# Nanobody design against a GP-PDE domain-containing protein

The target is a GP-PDE domain-containing protein from unclassified Candidatus Omnitrophota.

Target sequence: MVELDVQVTLDGRLVIFHDKRLERTTDGRGVLTHTRYADAARLDAGGWFHPRFSGERILLVSQALRRIPPRMGVNLELKRTAAPRPLIRRLLRLLRHVPKQRRILLSSFDPGLIRLAASSRRPRALICRAQPDRSLRQAIRLGCAAWHPFHTLVTPRRVAAAHAAGLRVHAWTVDEVRAARRLTRMGVDGIFTNDPARLARISR

Starting nanobody, numbered sequentially along the chain: QVQLVESGGGLVQVGGSLRLSCVVSGSVDWIYYIGWYRQAPGKRREMVADIDSFGTILYAGSVKGRFTISRDNAKKTSYLQMNNVKPEDTGVYYCRLYYDKHYWGQGTQVTVSS

This is the structural model for those sequences.
Amino acid sequence: MVELDVQVTLDGRLVIFHDKRLERTTDGRGVLTHTRYADAARLDAGGWFHPRFSGERILLVSQALRRIPPRMGVNLELKRTAAPRPLIRRLLRLLRHVPKQRRILLSSFDPGLIRLAASSRRPRALICRAQPDRSLRQAIRLGCAAWHPFHTLVTPRRVAAAHAAGLRVHAWTVDEVRAARRLTRMGVDGIFTNDPARLARISR
Amino acid sequence: QVQLVESGGGLVQVGGSLRLSCVVSGSVDWIYYIGWYRQAPGKRREMVADIDSFGTILYAGSVKGRFTISRDNAKKTSYLQMNNVKPEDTGVYYCRLYYDKHYWGQGTQVTVSS
């Protein structure tokens, strides 16, 4: 499963973009939610990483989904935004045209976005960096299919509580084999990693 | 309204076999997860086996190799084949599905006797 960071432009288009502001990873300036898609689409999003990637563009979510193999699962991380309802409205419209057979997971740090995304009828996950017991209770109350804690917040008690409520537990970000094995022994159902080849032998 | 109806529970001898069925009815267009949970007296409900819409299967370590989960998408049915049952397998078995949230059946009692 591949993770994509989702944001919305001023004119309500869904793009793959991590930061709130354009300056770190593009040649543009300003806040993405205050930028029209036509203007965002002209920016160089590759040159910041390496000059040979100059000319790479900010993708629409629809464009990214066409490029990803249909059998590859996609985790759409809904980034915190000043425009939550526009983001969700456009997301719902997009997902009406995506077959249910395609594995799409909607995740967010923002419980409000997870709540608004409920009418998509796609599996949802709450991402947690802090306050894990409160976060887990929120994930249960919101009807999430999964809970996505930062790996250091995972305990056997919390995994058992999640499982008792039917939730899967996916820990992030785990790049060390020892940590992945420890989490698997606790009953974690999956892990997010930057090095999937190293960890491929460690199943959920 | 989504309903889950479990069947196949009952009394089984240690080392014996039992097959549980869960039939899903109501307005459900796509089932993302369907599986089996159990609760013994005084214990927390635990996952036994779960299968997703892509055929990925999870088993609890305590049942791996003895229990087999399957699903028939056309019949909206999940099966749990319980082989070589042990006294520790005694409990109420719940069907659970995920569609837009978690739905739970009322449960079926399985009692393993010596």

All structures and binding effects described here are computed, and however plausible they look, none has been measured.

Round 1. Tyr32Ile changes a CDR1 residue of the starting design, which serves as the first template. The tyrosine hydrogen-bonds to the backbone of target Arg121 and rests against target Pro123. The variant ranks worse and is set aside. Isoleucine still meets the proline, but it has no polar group, and the missing hydrogen bond is the likely cost.

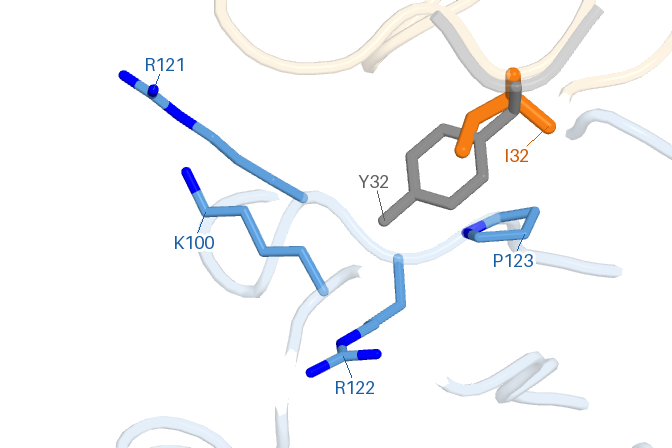
Tyr32Ile near target Arg121 and Pro123, with the old side chain in gray, the new one in orange and target residues in blue. Only one of the repeated predictions is pictured each time, with dashes for its possible hydrogen bonds; the text counts only contacts that most of the models share.

Round 2. Tyr98Phe removes a hydroxyl in CDR3, where the tyrosine packs against target Pro123, Cys144 and Ala145 and hydrogen-bonds to the backbone of Gly143 and Ala145. The swap is predicted to be severely damaging. No reliable binding pose emerges. Since the ring is unchanged, the hydroxyl's bonds to this target loop probably anchor the interface.

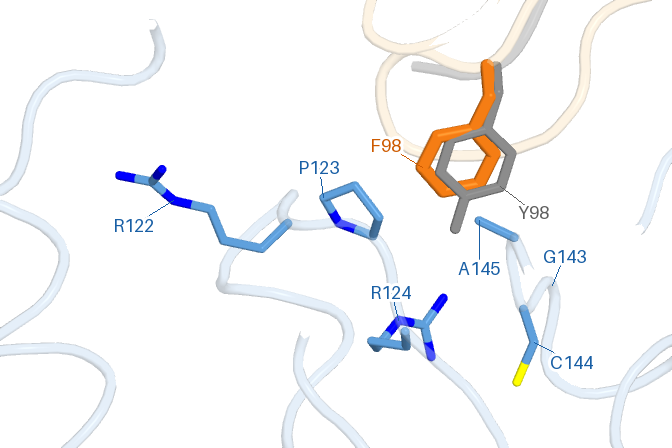
Tyr98Phe beside target Pro123, Gly143, Cys144 and Ala145.

Round 3. Trp30Leu + Tyr32Gln + His102Val alters CDR1 and CDR3. Trp30 lies against target Lys100 and Gln101, Tyr32 holds Arg121 and Pro123, and His102 bonds to the Cys144 backbone while touching Gly166 and Leu167. This combination ranks worse. The new residues keep only target Lys100, Pro123 and Gly166, respectively. Contacts gained elsewhere, including a salt bridge from binder Asp29 to target Lys100, apparently cannot offset the lost packing and hydrogen bonds.

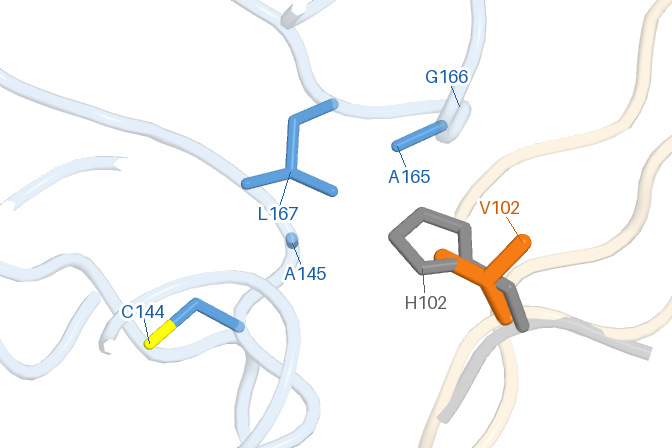
His102Val near target Cys144, Gly166 and Leu167.

Round 4. Leu58Lys replaces a CDR2 leucine that only grazes target Arg168 and Asp189. The swap is predicted to be beneficial, and the variant becomes the template. Lysine forms a salt bridge with Asp189, which seems to outweigh its closeness to the positive Arg168. The gain comes even though binder Asp52 loses its salt bridge to target Arg103 and binder Arg96 its bond to target Gly166.

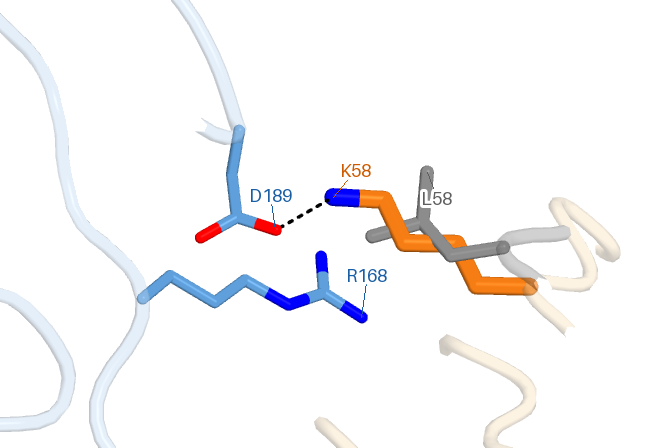
Leu58Lys beside target Arg168 and Asp189.

Round 5. Trp30Phe + Phe54Tyr + Tyr99Asp touches all three CDRs. Trp30 covers target Lys100 and Gln101, Phe54 leans on Arg103, and Tyr99 packs against and hydrogen-bonds to Arg121. The variant ranks better, and all three swaps enter the template. Phe30 preserves the packing, Tyr54 adds a bond to the target Arg103 backbone, and Asp99 forms a salt bridge with Arg121. Binder Asp29 now pairs with target Lys100 and Arg121, and binder Arg96 regains its bond. Better polar matching to this basic surface is a plausible cause, though no single swap can be credited.

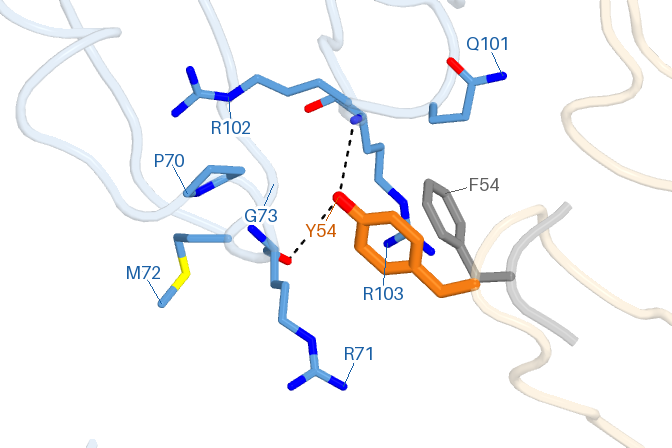
Phe54Tyr near target Gln101, Arg102 and Arg103.

Round 6. Tyr32Arg + Arg96Lys changes the CDR1 tyrosine on target Arg121 and Pro123, along with the CDR3 arginine bonded to the target Gly166 backbone. Together they rank far worse. Both new residues keep those contacts, and Arg32 adds a bond to the target Lys100 backbone, but its charge sits near target Arg122. Binder Tyr98 also loses both backbone hydrogen bonds and its packing on target Cys144. Repulsion and a disturbed anchor may both contribute.

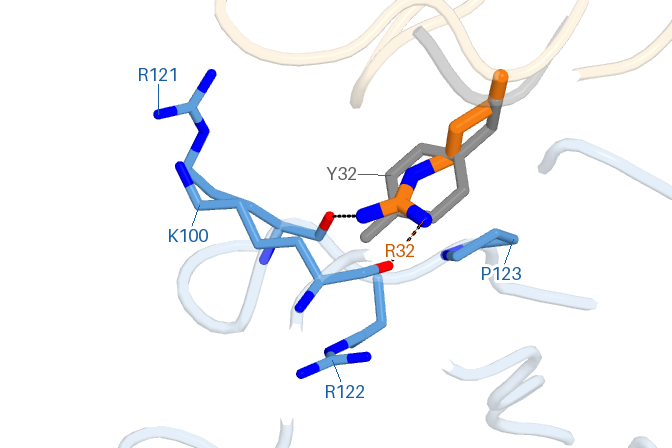
Tyr32Arg among target Lys100, Arg121, Arg122 and Pro123.

Round 7. Tyr33Lys + Tyr54Leu + Arg96Tyr replaces the CDR1 ring resting on target Arg168, the CDR2 ring bonded to Arg103, and the arginine bonded to Gly166. The set is predicted to be strongly deleterious. The complex has no dependable pose, so there are no new contacts to read. A lysine facing target Arg168 could be repelled, but the other swaps may matter as much.

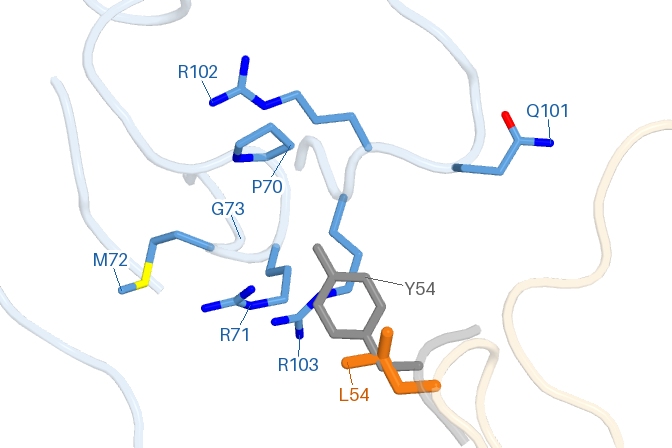
Tyr54Leu near target Gln101, Arg102 and Arg103.

Round 8. Asp29Tyr puts a ring in place of the CDR1 carboxylate that forms salt bridges with target Lys100 and Arg121. The variant ranks far worse. Tyrosine packs against both residues but balances neither charge. A bulky, largely nonpolar side chain appears poorly suited to the space between them.

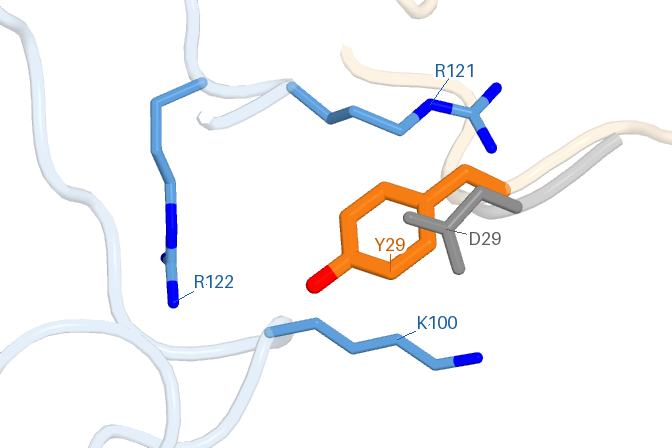
Asp29Tyr beside target Lys100, Arg121 and Arg122.

Round 9. Asp29Leu + Phe30Leu changes the same bridging aspartate and the neighboring ring on target Lys100 and Gln101. A large deleterious effect is predicted. Leu29 lies against target Lys100 and Arg121 without pairing with them, while Leu30 hardly reaches Lys100. The likely explanation combines a greasy group between two charges with reduced packing next door.

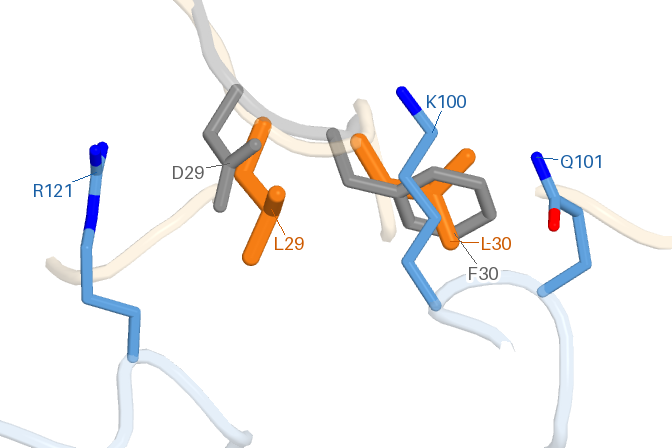
Asp29Leu + Phe30Leu near target Lys100, Gln101 and Arg121.

Round 10. Asp100Phe replaces a CDR3 aspartate that packs and forms a salt bridge with target Arg121, while its backbone bonds to target Arg124. The swap is predicted to be neutral, and the template stays. Phenylalanine keeps the packing and the backbone bond, although the salt bridges from binder positions 99 and 100 both disappear. Either those bridges contribute little or the ring compensates for them.

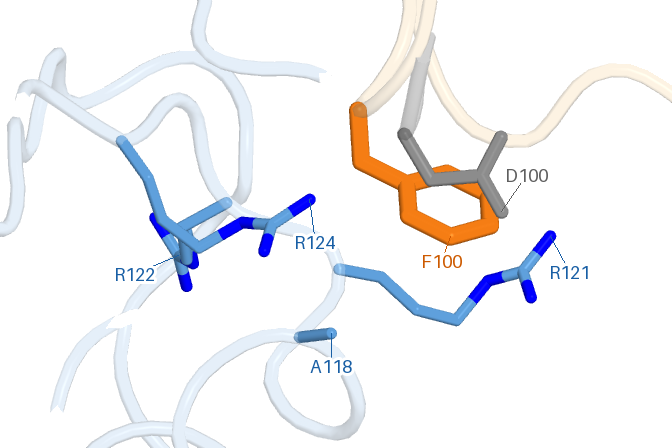
Asp100Phe near target Arg121, Arg122 and Arg124.

Round 11. Phe30Glu + Ser53Gln + Tyr98Asp changes the ring on target Lys100 and Gln101, a CDR2 serine that just brushes Arg103, and the tyrosine bonded to Gly143 and Ala145. The result ranks far worse. No credible pose is found. Given round 2, losing Tyr98 could be enough to explain this, though the three swaps cannot be separated.

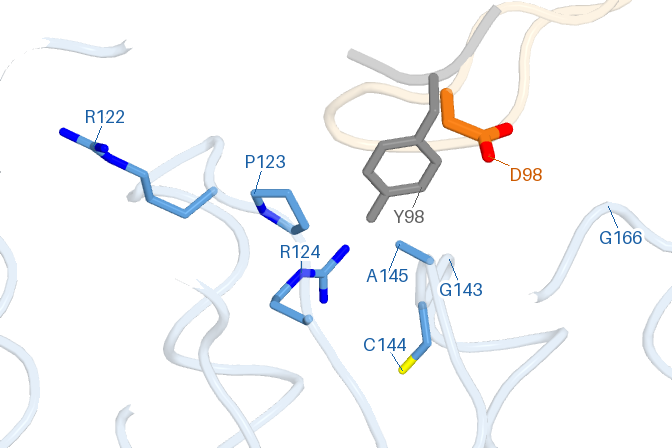
Tyr98Asp, laid onto the template's pose, near target Pro123, Gly143, Cys144 and Ala145.

Round 12. Tyr32Asp + Tyr33Glu + Ser53Ala exchanges the ring on target Arg121 and Pro123, the ring on Arg168, and the serine at the edge of Arg103. These swaps are predicted to be highly damaging. Again the binder finds no well-defined pose. Acids might seem natural partners for the target's arginines, but charge probably cannot replace the shape and surface of two tyrosines.

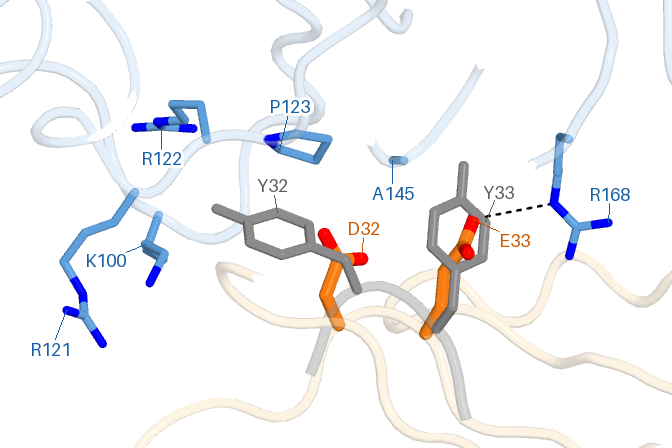
Tyr32Asp + Tyr33Glu near target Arg121, Pro123 and Arg168.

Round 13. Asp52Ser + Asp100Thr removes two carboxylates. In the current template, Asp52 in CDR2 forms a salt bridge with target Arg103, and Asp100 pairs with Arg121. The variant ranks worse. Ser52 makes no lasting contact, while Thr100 keeps the packing on target Arg121 and the backbone bond to Arg124. Because position 100 gave up its charge harmlessly in round 10, Asp52Ser is the likelier cause.

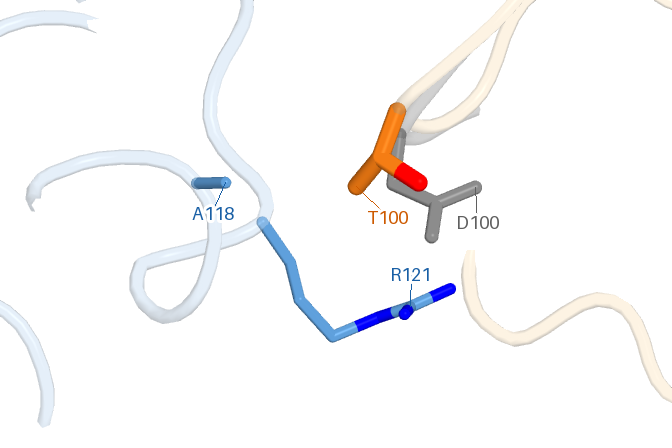
Asp100Thr beside target Ala118 and Arg121.

Round 14. Asp52Leu + Asp99His changes the salt-bridge partners of target Arg103 and Arg121. The pair is predicted to be deleterious. Leu52 only skims target Arg168, and His99 scarcely meets Arg121. Binder Asp29 and Asp100 each lose a salt bridge too, and binder Tyr33 comes off target Arg168. The cost may reflect this wider loosening as much as either swap's own contacts.

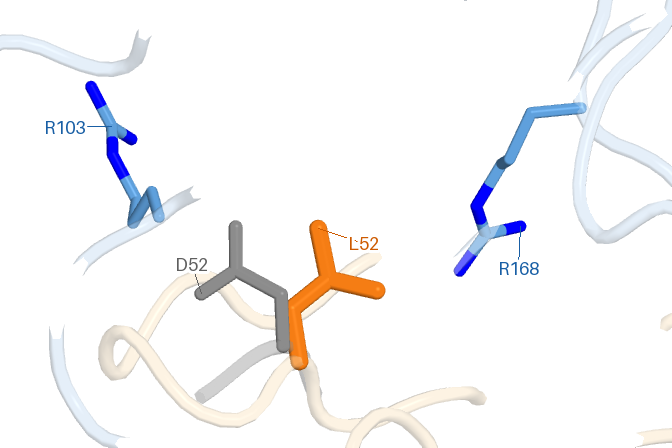
Asp52Leu near target Arg103 and Arg168.

Round 15. Phe30Thr shrinks the CDR1 side chain that covers target Lys100 and Gln101. It ranks worse than the template. Threonine makes only marginal contact with Lys100 and none with Gln101. This single swap suggests that the position needs a broad side chain to span both, consistent with the leucine variants of rounds 3 and 9.

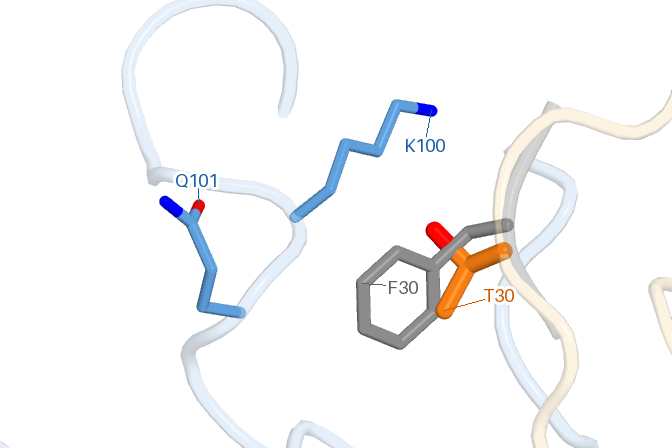
Phe30Thr beside target Lys100 and Gln101.

Round 16. Asp29Gln + Asp100Tyr replaces the aspartate bridging target Lys100 and Arg121 and the CDR3 aspartate that also pairs with Arg121. The combination is predicted to be tolerated, with no clear gain, so the template is unchanged. Gln29 touches its two neighbors only lightly, and binder Asp99 loses its salt bridge. Tyr100 packs against and hydrogen-bonds to target Arg121, keeping the backbone bond to Arg124. Position 29 may accept a neutral polar residue more readily than tyrosine or leucine, or Tyr100 may be masking a loss.

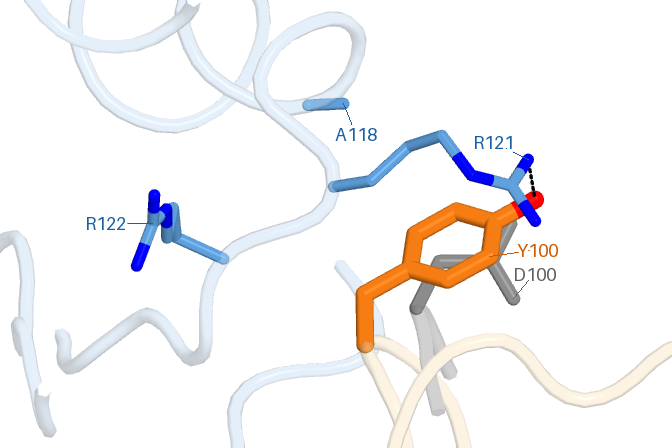
Asp100Tyr near target Ala118, Arg121 and Arg122.

Round 17. Phe30Tyr + Asp100Gly adds a hydroxyl to the ring on target Lys100 and Gln101 and removes the side chain paired with Arg121. The pair is predicted to be advantageous and is carried into the template. Tyr30 keeps both contacts, and Gly100 retains the backbone bond to target Arg124. Binder Asp29 and Tyr32 gain packing on target Arg121 and Arg122, respectively, and binder Tyr54 bonds to the target Gln101 backbone, while binder His102 leaves target Leu167. Glycine may let the loops settle more closely, but neither swap is tested alone.

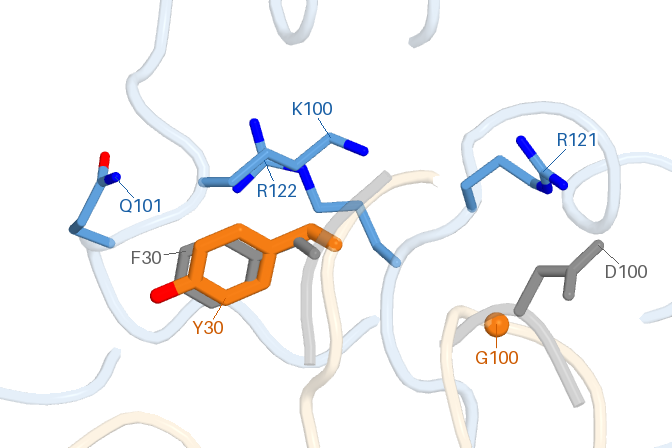
Asp100Gly + Phe30Tyr near target Lys100, Gln101, Arg121 and Arg122.

Round 18. Tyr30Asn + Lys58Ile changes the ring on target Lys100 and Gln101 and the lysine that pairs with Asp189 close to Arg168. This variant ranks worse and is dropped. Asn30 hardly reaches target Lys100, and binder Asp29 loses its packing on target Arg121. Ile58 lies against target Arg168 and Asp189, removing both the like-charge clash and the salt bridge. Rounds 4 and 15 suggest that both swaps could contribute.

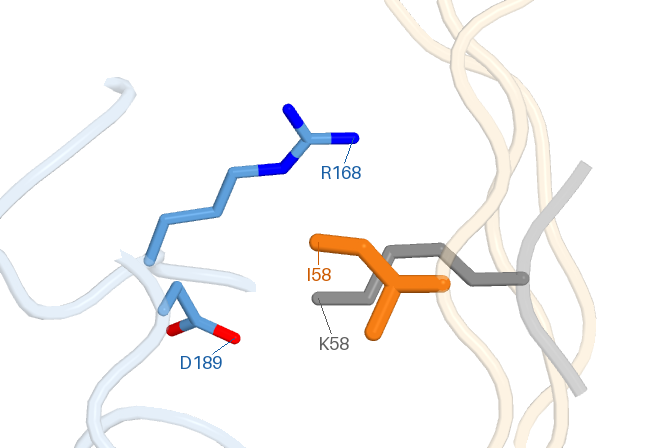
Lys58Ile beside target Arg168 and Asp189.

The best design overall is the template from round 17, which carries Trp30Tyr + Phe54Tyr + Leu58Lys + Tyr99Asp + Asp100Gly relative to the start. It ranks far better than the starting nanobody, and its interface is predicted with confidence.

Final sequence: QVQLVESGGGLVQVGGSLRLSCVVSGSVDYIYYIGWYRQAPGKRREMVADIDSYGTIKYAGSVKGRFTISRDNAKKTSYLQMNNVKPEDTGVYYCRLYDGKHYWGQGTQVTVSS

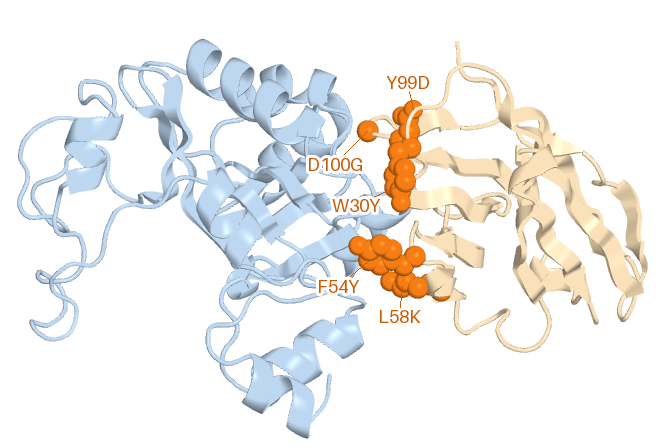
The final complex, with the target in pale blue, the binder in pale orange and side chains that differ from the start as orange spheres.

Against this target, the predictions favor tyrosines that combine packing with hydrogen bonds to the target's loop backbone. Binder Tyr98, bonded to target Gly143 and Ala145, is the clearest requirement, and Tyr32 on target Arg121 and Pro123 also outranks every replacement tried. Position 30 does best with an aromatic ring across target Lys100 and Gln101. Binder Tyr33, Tyr54, Arg96 and His102 look worth keeping, though they were changed only in combinations.

Charge is favored where it has a specific partner: binder Lys58 with target Asp189 and, less certainly, Asp29 with target Lys100, Asp52 with target Arg103 and Asp99 with target Arg121. Position 100 bonds to target Arg124 through its backbone and accepts varied side chains, with glycine in the best design. Binder Asp50 pairs with target Arg168, and framework residues Tyr37, Arg44, Arg45 and Trp104 cover the target from Ala160 to Gly166, but none of these was varied.

The predictions argue against removing the Tyr98 hydroxyl, shrinking position 30, and placing tyrosine or leucine at position 29. They also disfavor trading the tyrosines at 32 and 33 for charged residues of either sign, however basic the facing surface looks.